The target is the bacterial mRNA interferase HigB: MNVVAKRILADFWTTHADAKGPVSAWYQEVSKAHWHSPQDIKRQYRSVDFLEHNRVVFDIKGNTYRIIGSVAYAQQAVFIKFVGTHAEYSKIDAKKVTL

The starting binder is a 126-residue nanobody: EVQLVESGGGLVQPGGSLRLSCAASGFTFSEFNMYWVRQAPGKGLEWVATITFHEGGKYYVDSVKGRFTISRDNAKKSLYLQMNSLRAEDTAVYYCARFGGDYYDEDDFASALDYRGQGTLVTVSS

The predicted pose of the binder on its target:
């Protein structure tokens, strides 16, 4: 998948040093992945939530961090809508948040 | 500076074939997913095909599946589109494209492709 945009993740782990390893691993895994449906994502990540408009909520480093991506299956792209702590995630509307 | 230069367009009859080429420079070509997009007269940009940088994963819009083949040569920094069984509806300017990295509007995929060439015109006419 083509992940939009790596810069946003890198900015996040600059201020959250313990996120660098887990988030960069997630980025590398998704960049190599070929998702054609929600089932392909669920096979790779057991602990994801599917929302409207192809939004997917990923748990990173257990329950510490969250990433919301909008998945364009046909184009093989993932658009990052949110990256943050669990506490920050509980304050936003996951269906509407954007960067 | 990123540059993409398309070639191989022209006039062809329905059922004919063309091979498009794209020369890339100014970036590490082997590390990027590459795209073909097209713009028909009076219409917006349409995604046509994707080739991933690893394992050569290939993806197509439904209207061209089985007729078009995307390929790449990382040593030559080149992207290709083999177009077979061409139809009048394939008439468009074809662009080689790379992901630009700062797109935030999921409803307009074409805006995520900030880097594209000048395009090459394909005309399919009887």
């Amino acid at each position: 998948m083509n992940v939009v945009a790596k810069r946003i993740l890198a900015d996040f782990w600059t201020t959250h040093a313990d996120a660098k390893g887990p988030v960069s691993a997630w980025y590398q895994e998704v960049s190599k992945a070929h998702w054609h449906s929600p089932q392909d994502i669920k096979r790779q990540y057991r602990s994801v939530d599917f929302l409207e408009h192809n939004r997917v909520v990923f748990d990173i480093k257990g329950n510490t961090y969250r990433i919301i991506g909008s998945v364009a299956y046909a184009q093989q792209a993932v658009f990052i809508k949110f990256v943050g702590t669990h506490a920050e995630y509980s304050k936003i509307d996951a269906k509407k948040v954007t960067l | 500076e990123v540059q993409l230069v398309e070639s191989g367009g022209g006039l062809v009859q329905p059922g004919g074939s063309l091979r498009l080429s794209c020369a890339a420079s100014g970036f590490t070509f082997s590390e990027f997913n590459m795209y073909w997009v097209r713009q028909a007269p009076g219409k917006g940009l349409e995604w046509v095909a994707t080739i991933t940088f690893h394992e050569g994963g290939k993806y197509y819009v439904d209207s061209v599946k089985g007729r078009f083949t995307i390929s790449r040569d990382n040593a030559k920094k080149s992207l290709y589109l083999q177009m077979n069984s061409l139809r009048a509806e394939d008439t468009a300017v074809y662009y080689c494209a790379r992901f630009g990295g700062d797109y935030y509007d999921e409803d307009d995929f074409a805006s995520a492709l900030d880097y594209r060439g000048q395009g090459t015109l394909v005309t399919v006419s009887s």

Residues are numbered sequentially along each chain, not by an antibody scheme. The site on HigB combines strand residues, including Asn2, Val4, Phe79 and Lys81, with helical Arg7, Ala74 and Gln75 and loop residues His34 and His36. Of the nanobody's three binding loops, CDR1 meets Asn2, CDR2 lies against the histidines, and CDR3 reaches across Val4 and Phe79 to the positively charged Arg7 and Lys81.

All structures and binding outcomes here are computed, not measured. Each mutant is built on and compared with the working design, meaning the best sequence so far.

## Mutant 1: Gly101Ser and Asp102Tyr

The Gly101Ser and Asp102Tyr mutant is predicted to bind less strongly than the starting design. Binder Gly101 only grazes target Val4 and Ala5, but Asp102 forms a salt bridge with target Arg7, which neutral tyrosine cannot replace. That loss is a plausible cause, though the mutant has no reliable modelled position and the serine could also contribute.

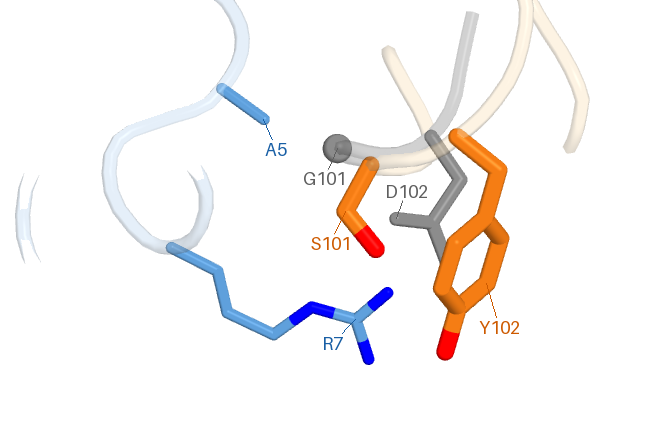
Asp102Tyr and Gly101Ser beside target Ala5 and Arg7, with old side chains gray, new ones orange and target residues blue. Dashes in these pictures mark polar contacts in a single prediction; some don't hold up in repeat predictions, and the text doesn't count them.

## Mutant 2: Phe99Tyr and Glu106Gln

Against HigB, Phe99Tyr with Glu106Gln is expected to perform worse than the working design. Binder Phe99 rests on target Asn2 and Val4, while Glu106 pairs with target Lys81. Adding a hydroxyl to a packed ring or removing the charge could each be costly, but the new complex is too uncertain to tell.

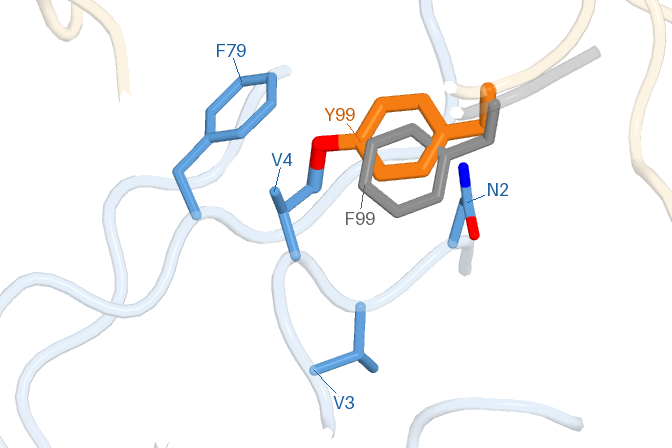
Phe99Tyr with target Asn2, Val4 and Phe79.

## Mutant 3: His54Leu

Relative to the working design, His54Leu seems to disfavor formation of the modelled complex. The binder's histidine makes only light contact with target His34, and the leucine mutant cannot be placed with confidence. So slight a contact does not explain the decline.

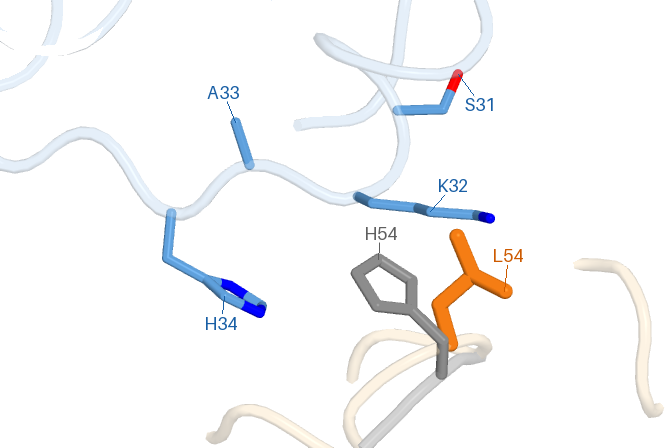
His54Leu overlaid on the earlier design's pose, near target Lys32 and His34.

## Mutant 4: His54Tyr and Gly100Ser

His54Tyr with Gly100Ser is computed to bind less favorably than the working design. Binder His54 skims target His34, Gly100 has no lasting contact, and no dependable arrangement emerges for the mutant. Glycine allows backbone shapes that serine resists, so CDR3 may be strained, but the two substitutions are not separated here.

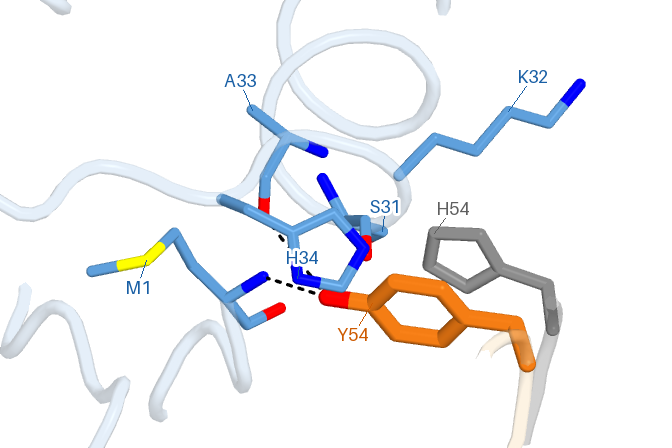
His54Tyr near target Ser31, Lys32 and His34.

## Mutant 5: Asp102Leu and Tyr103Trp

The Asp102Leu and Tyr103Trp mutant is expected to bind less strongly than the working design. Leucine removes the binder's charge partner for target Arg7, while tryptophan enlarges a side chain that only brushes target Val4. The new contacts are unresolved, but as in the first mutant, a decline accompanies the loss of the acid facing Arg7.

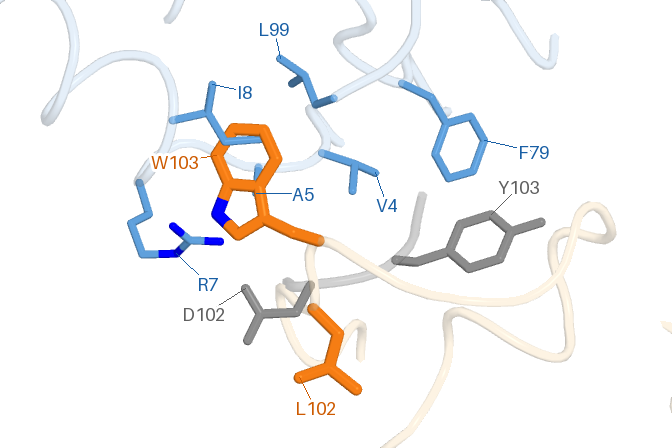
Tyr103Trp and Asp102Leu overlaid on the earlier pose, with target Val4, Arg7 and Phe79.

## Mutant 6: Positions 54, 57, 59 and 104

Together, His54Asn, Gly57Ile, Tyr59Trp and Tyr104Val are predicted to perform worse than the working design. Binder His54 and Gly57 sit at the edge of target His34. Binder Tyr59 has more to lose, hydrogen bonding to that histidine and leaning on target His36 and Gln76, while Tyr104 covers target Ile8 and Leu99. Without a trustworthy mutant structure, no single substitution can be blamed.

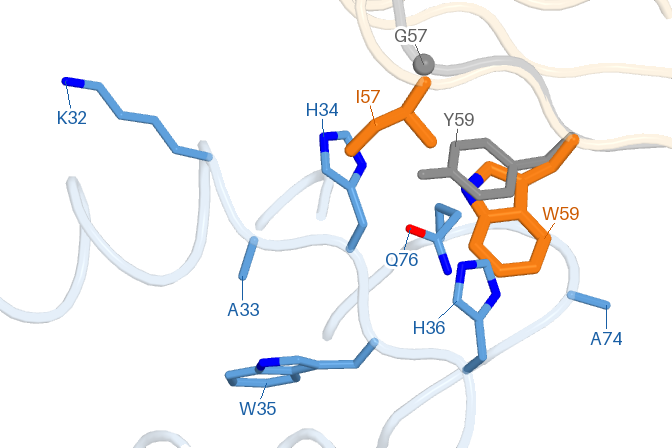
Tyr59Trp and Gly57Ile overlaid on the earlier pose, with target His34, His36 and Gln76.

## Mutant 7: Glu106Arg

Glu106Arg appears to disfavor the modelled complex. Binder Glu106 lies against target Lys81 and forms a salt bridge with it. Arginine reverses the charge, so attraction probably becomes repulsion, although the mutant's placement is uncertain. The starting sequence remains the working design.

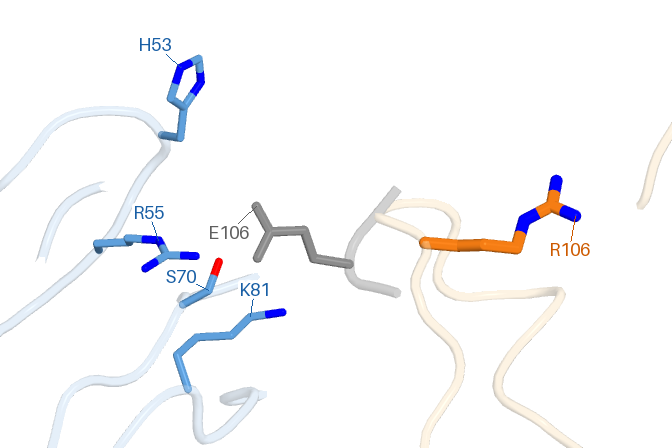
Glu106Arg overlaid on the earlier pose, near target Arg55, Ser70 and Lys81.

## Mutant 8: Positions 54, 57, 99 and 104

The mutant carrying His54Tyr, Gly57Glu, Phe99Leu and Tyr104Met is predicted to bind far more favorably, and it becomes the working design.

Two marginal CDR2 positions now engage. Binder Tyr54 lies against target Lys32 and His34 and makes a backbone hydrogen bond to His34, which binder Glu57 also contacts. Leu99 keeps the phenylalanine's contacts with target Asn2 and Val4 and adds Phe79, suggesting that a smaller, branched hydrophobic group fits this strand surface well. Binder Glu31 and Asn33 gain backbone hydrogen bonds to target Asn2.

There are losses too: binder Met104 holds no steady contact, and Glu106 gives up its salt bridge. The credit belongs to the combination, especially since His54Tyr also appears in the unsuccessful fourth mutant.

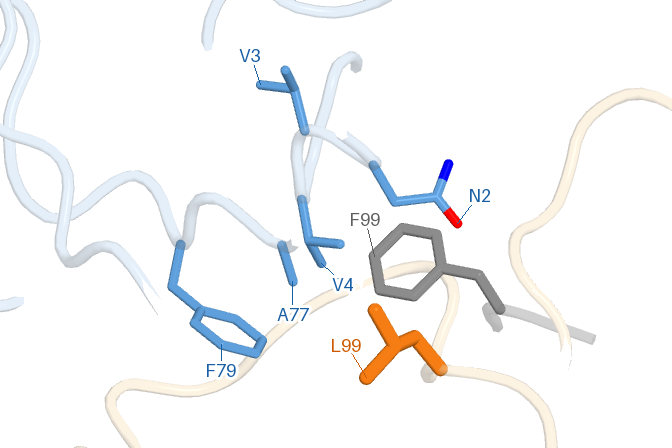
Phe99Leu with target Asn2, Val4, Ala77 and Phe79.

## Mutant 9: Positions 33, 54, 101 and 111

With Asn33Phe, Tyr54Val, Gly101Glu and Ser111Arg, predicted binding is far weaker. In the working design, binder Asn33 hydrogen bonds to target Asn2 and the Gln76 backbone, and Tyr54 spans target Lys32 and His34. Binder Gly101 and Ser111 have little or no contact. The mutant finds no convincing position, perhaps because it disturbs both a polar anchor and a broad aromatic contact.

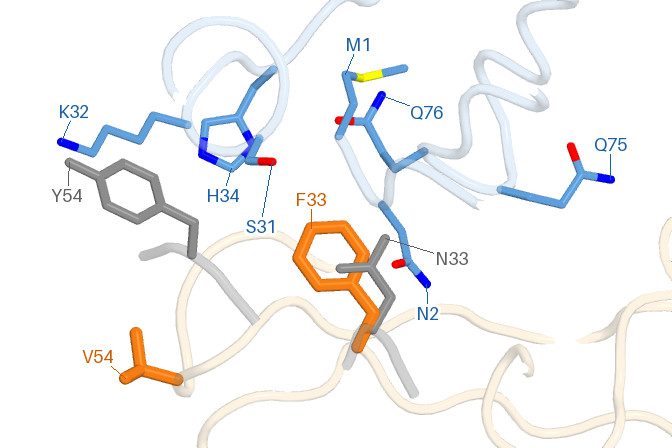
Asn33Phe and Tyr54Val with target Asn2, Lys32, His34 and Gln76.

## Mutant 10: Tyr59Thr and Tyr103Val

Tyr59Thr with Tyr103Val is computed to perform on par with the working design and is not kept. Binder Tyr59's packing and hydrogen bonds with target His36 and Gln76 give way to a threonine hydrogen bond to the target Ala74 backbone. Position 103 shifts from target Phe79 to Val4. Binder Glu57 gains a bond to target His36 as Glu31 loses its bond to Asn2, so the exchanges may roughly cancel.

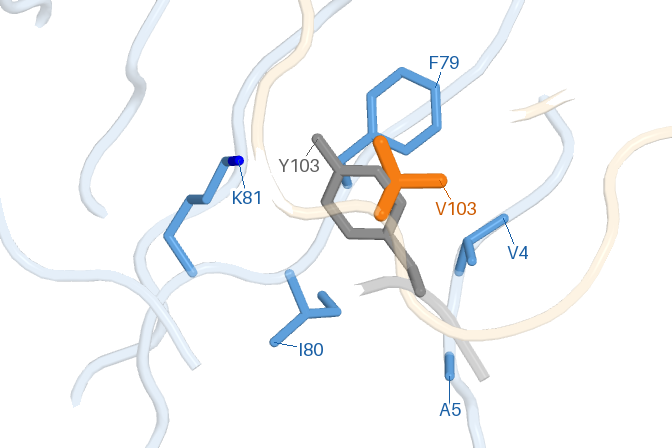
Tyr103Val among target Val4, Phe79 and Lys81.

## Mutant 11: Tyr35Asn

Relative to the working design, Tyr35Asn is predicted to disfavor complex formation. Binder Tyr35 presses against target Gln75 and hydrogen bonds to its backbone, whereas asparagine seems too short to reach. Binder Glu31, Asn33 and Thr50 also lose hydrogen bonds. Met104 picks up target Val4 and Glu106 regains target Lys81, apparently without making up the difference.

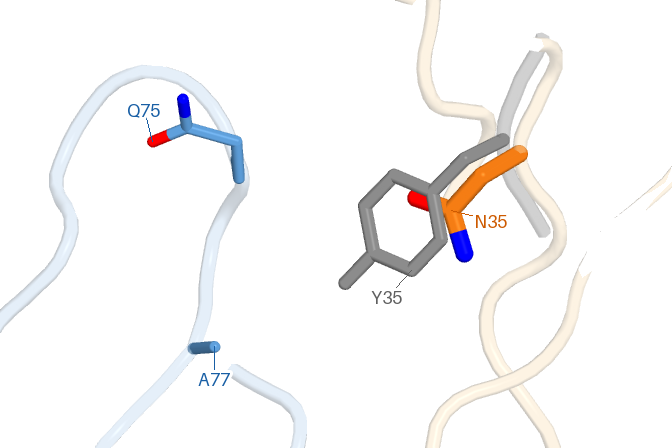
Tyr35Asn beside target Gln75 and Ala77.

## Mutant 12: Thr50Met

Thr50Met is computed to bind far less favorably than the working design. Binder Thr50 tucks against target Gln75 and hydrogen bonds to the backbone of Ala74. Methionine is longer and has no hydroxyl, so it probably both loses the bond and crowds a tight spot, though the model settles on no clear structure.

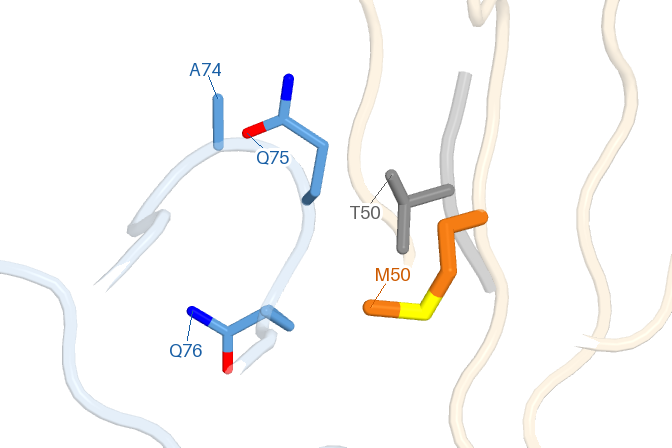
Thr50Met with target Ala74, Gln75 and Gln76.

## Mutant 13: Tyr103Trp

The Tyr103Trp mutant is expected to bind about as strongly as the working design, so tyrosine stays. Binder Tyr103 rests on target Phe79, while tryptophan only grazes target Arg7 and Ile8. The contacts do not explain why this costs so little, but together with the earlier valine, the result suggests a tolerant position.

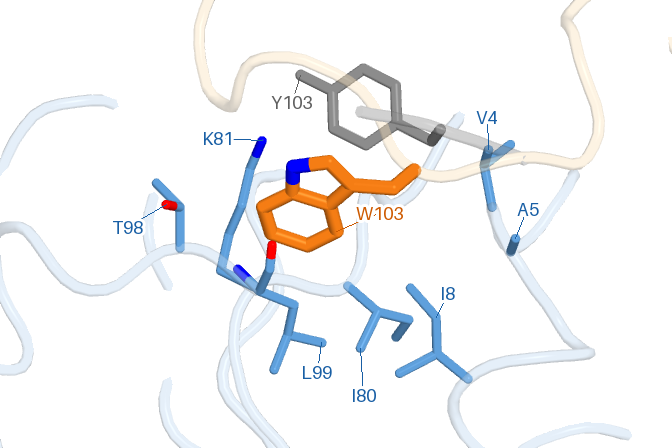
Tyr103Trp near target Val4, Ile8, Lys81 and Leu99.

## Mutant 14: Asn33Phe

On its own, Asn33Phe is predicted to perform worse than the working design. The new ring lies on target Met1 and Asn2, but the asparagine's hydrogen bonds to Asn2 and Gln76 disappear. Neighbors rearrange: binder Glu31 releases target Asn2, Tyr35 bonds to it instead, and Thr50 switches from the target's Ala74 backbone to that of Gln75. Hydrophobic contact seems a poor substitute for the original polar network.

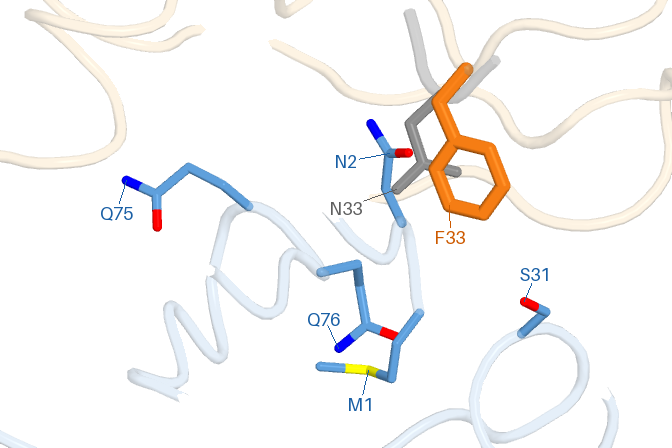
Asn33Phe with target Met1, Asn2, Gln75 and Gln76.

## Mutant 15: Tyr59Gly

Tyr59Gly seems to strongly disfavor the modelled complex. The binder loses its ring against target His36 and Gln76, and glycine scarcely reaches target Ala74. Binder Glu31, Thr50 and Phe53 also lose contacts, though Glu57 gains a bond to target His36. Since threonine is tolerated in the tenth mutant, position 59 may need a hydrogen-bonding side chain more than a ring as such.

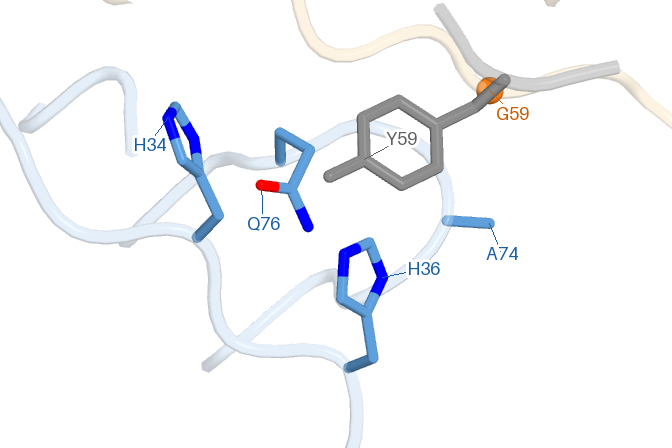
Tyr59Gly with target His34, His36, Ala74 and Gln76.

## Mutant 16: Ser30Asp and Asp114Asn

Ser30Asp with Asp114Asn is computed to bind more favorably, and both substitutions join the working design. Neither binder position holds a steady contact with HigB before or after, so the contacts do not explain the gain. Moving a negative charge from CDR3 to CDR1 might affect loop shape or longer-range electrostatics.

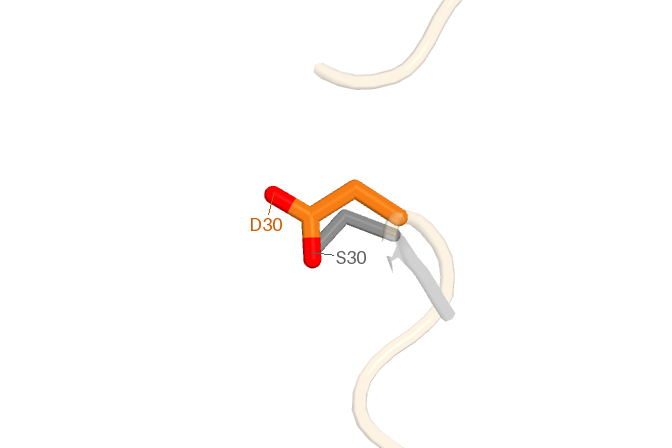
Ser30Asp, with no target residue close enough to be drawn.

## Mutant 17: Positions 33, 54, 55 and 106

The mutant combining Asn33Phe, Tyr54Val, Glu55Asp and Glu106Pro is predicted to bind far less strongly. Binder Phe33 again trades hydrogen bonds for contact with target Met1 and Asn2. Val54 loses the tyrosine's hold on target His34 and only skims Ser31 and Lys32.

Binder Asp55 preserves a hydrogen bond to target His34, and Pro106 adds packing with target Phe79 and a backbone bond to Lys81. That makes positions 33 and 54 the likelier sources of the loss.

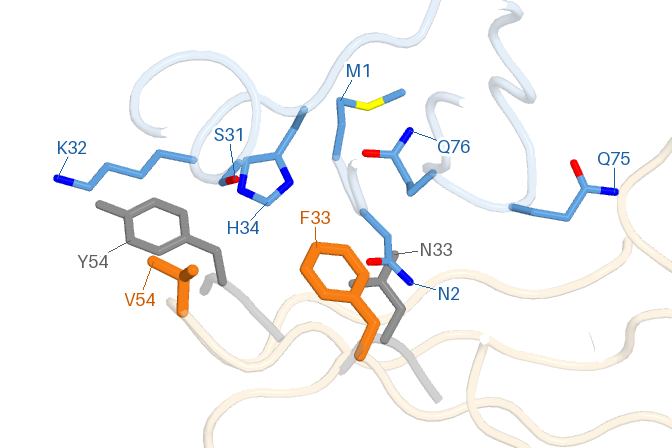
Asn33Phe and Tyr54Val near target Met1, Asn2, Lys32 and His34.

## Mutant 18: Gly101Glu

Against HigB, Gly101Glu is computed to perform better than the working design and is carried forward. Where glycine hardly meets target Val4 and Ala5, glutamate lies against Ala5 and forms a salt bridge with Arg7. Binder Tyr103 also gains contact with target Lys81. The charge pairing probably drives the improvement. The same substitution is present in the ninth mutant, where its companions presumably mask any benefit.

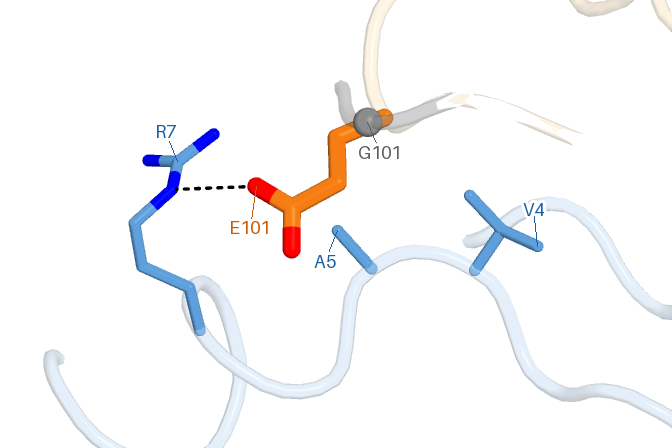
Gly101Glu beside target Val4, Ala5 and Arg7.

## Mutant 19: Positions 35, 101, 108 and 112

Together, Tyr35Lys, Glu101Met, Asp108Val and Ala112Ile are predicted to strongly disfavor complex formation. The binder loses acids that pair with target Arg7 and Lys81, along with the Asp108 hydrogen bond to target Ser70. Lysine replaces the ring on target Gln75, and isoleucine adds bulk where Ala112 meets target Phe79. Any of these could hurt, and no reliable structure distinguishes them.

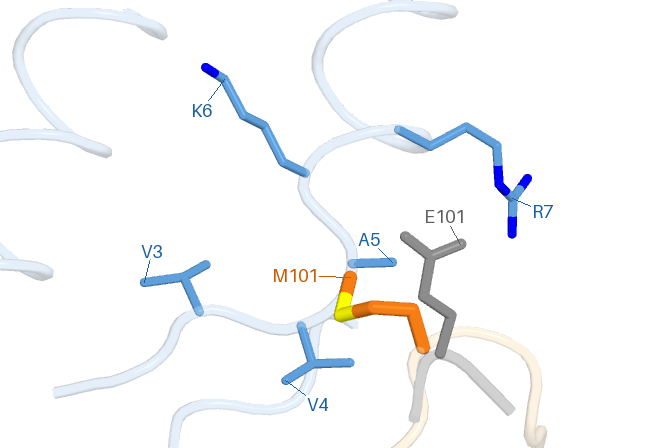
Glu101Met overlaid on the earlier pose, near target Val4, Ala5 and Arg7.

## What HigB wants from a binder

The best design overall is mutant 18: EVQLVESGGGLVQPGGSLRLSCAASGFTFDEFNMYWVRQAPGKGLEWVATITFYEGEKYYVDSVKGRFTISRDNAKKSLYLQMNSLRAEDTAVYYCARLGEDYMDEDDFASALNYRGQGTLVTVSS

It carries Ser30Asp, His54Tyr, Gly57Glu, Phe99Leu, Gly101Glu, Tyr104Met and Asp114Asn. Its predicted binding is far better than that of the starting design, and its interface is modelled with confidence.

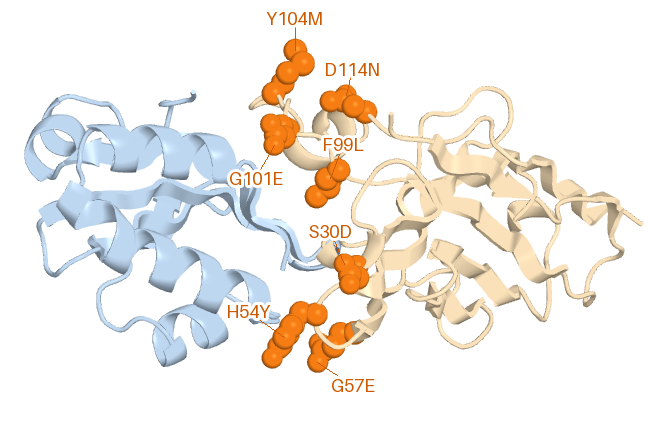
The whole final complex, with HigB pale blue, the nanobody pale orange and side chains that differ from the start as orange spheres.

The predictions favor a well-fitted polar network around target Asn2 and Ala74 through Gln76. Binder Asn33, Tyr35 and Thr50 all hydrogen bond to the target's backbone, supported by packing from binder Trp47 and Phe109. Positions 33 and 50 appear to need compact polar side chains, and position 35 the reach of tyrosine.

Around target His34 and His36, the favored binder has Tyr54, Glu57 and a hydrogen-bonding side chain at 59. Over target Val4 and Phe79, it offers hydrophobic surface from Leu99, Ala112 and the more tolerant position 103. The target's positive charges are met by binder acids: Glu101 for Arg7, Asp105 for Arg55 and Lys81, and Asp108 for Lys81.

The predictions argue against bulky hydrophobic residues at binder positions 33 and 50, a short side chain at 35, glycine at 59, and removing or reversing the CDR3 charges that pair with HigB's basic residues.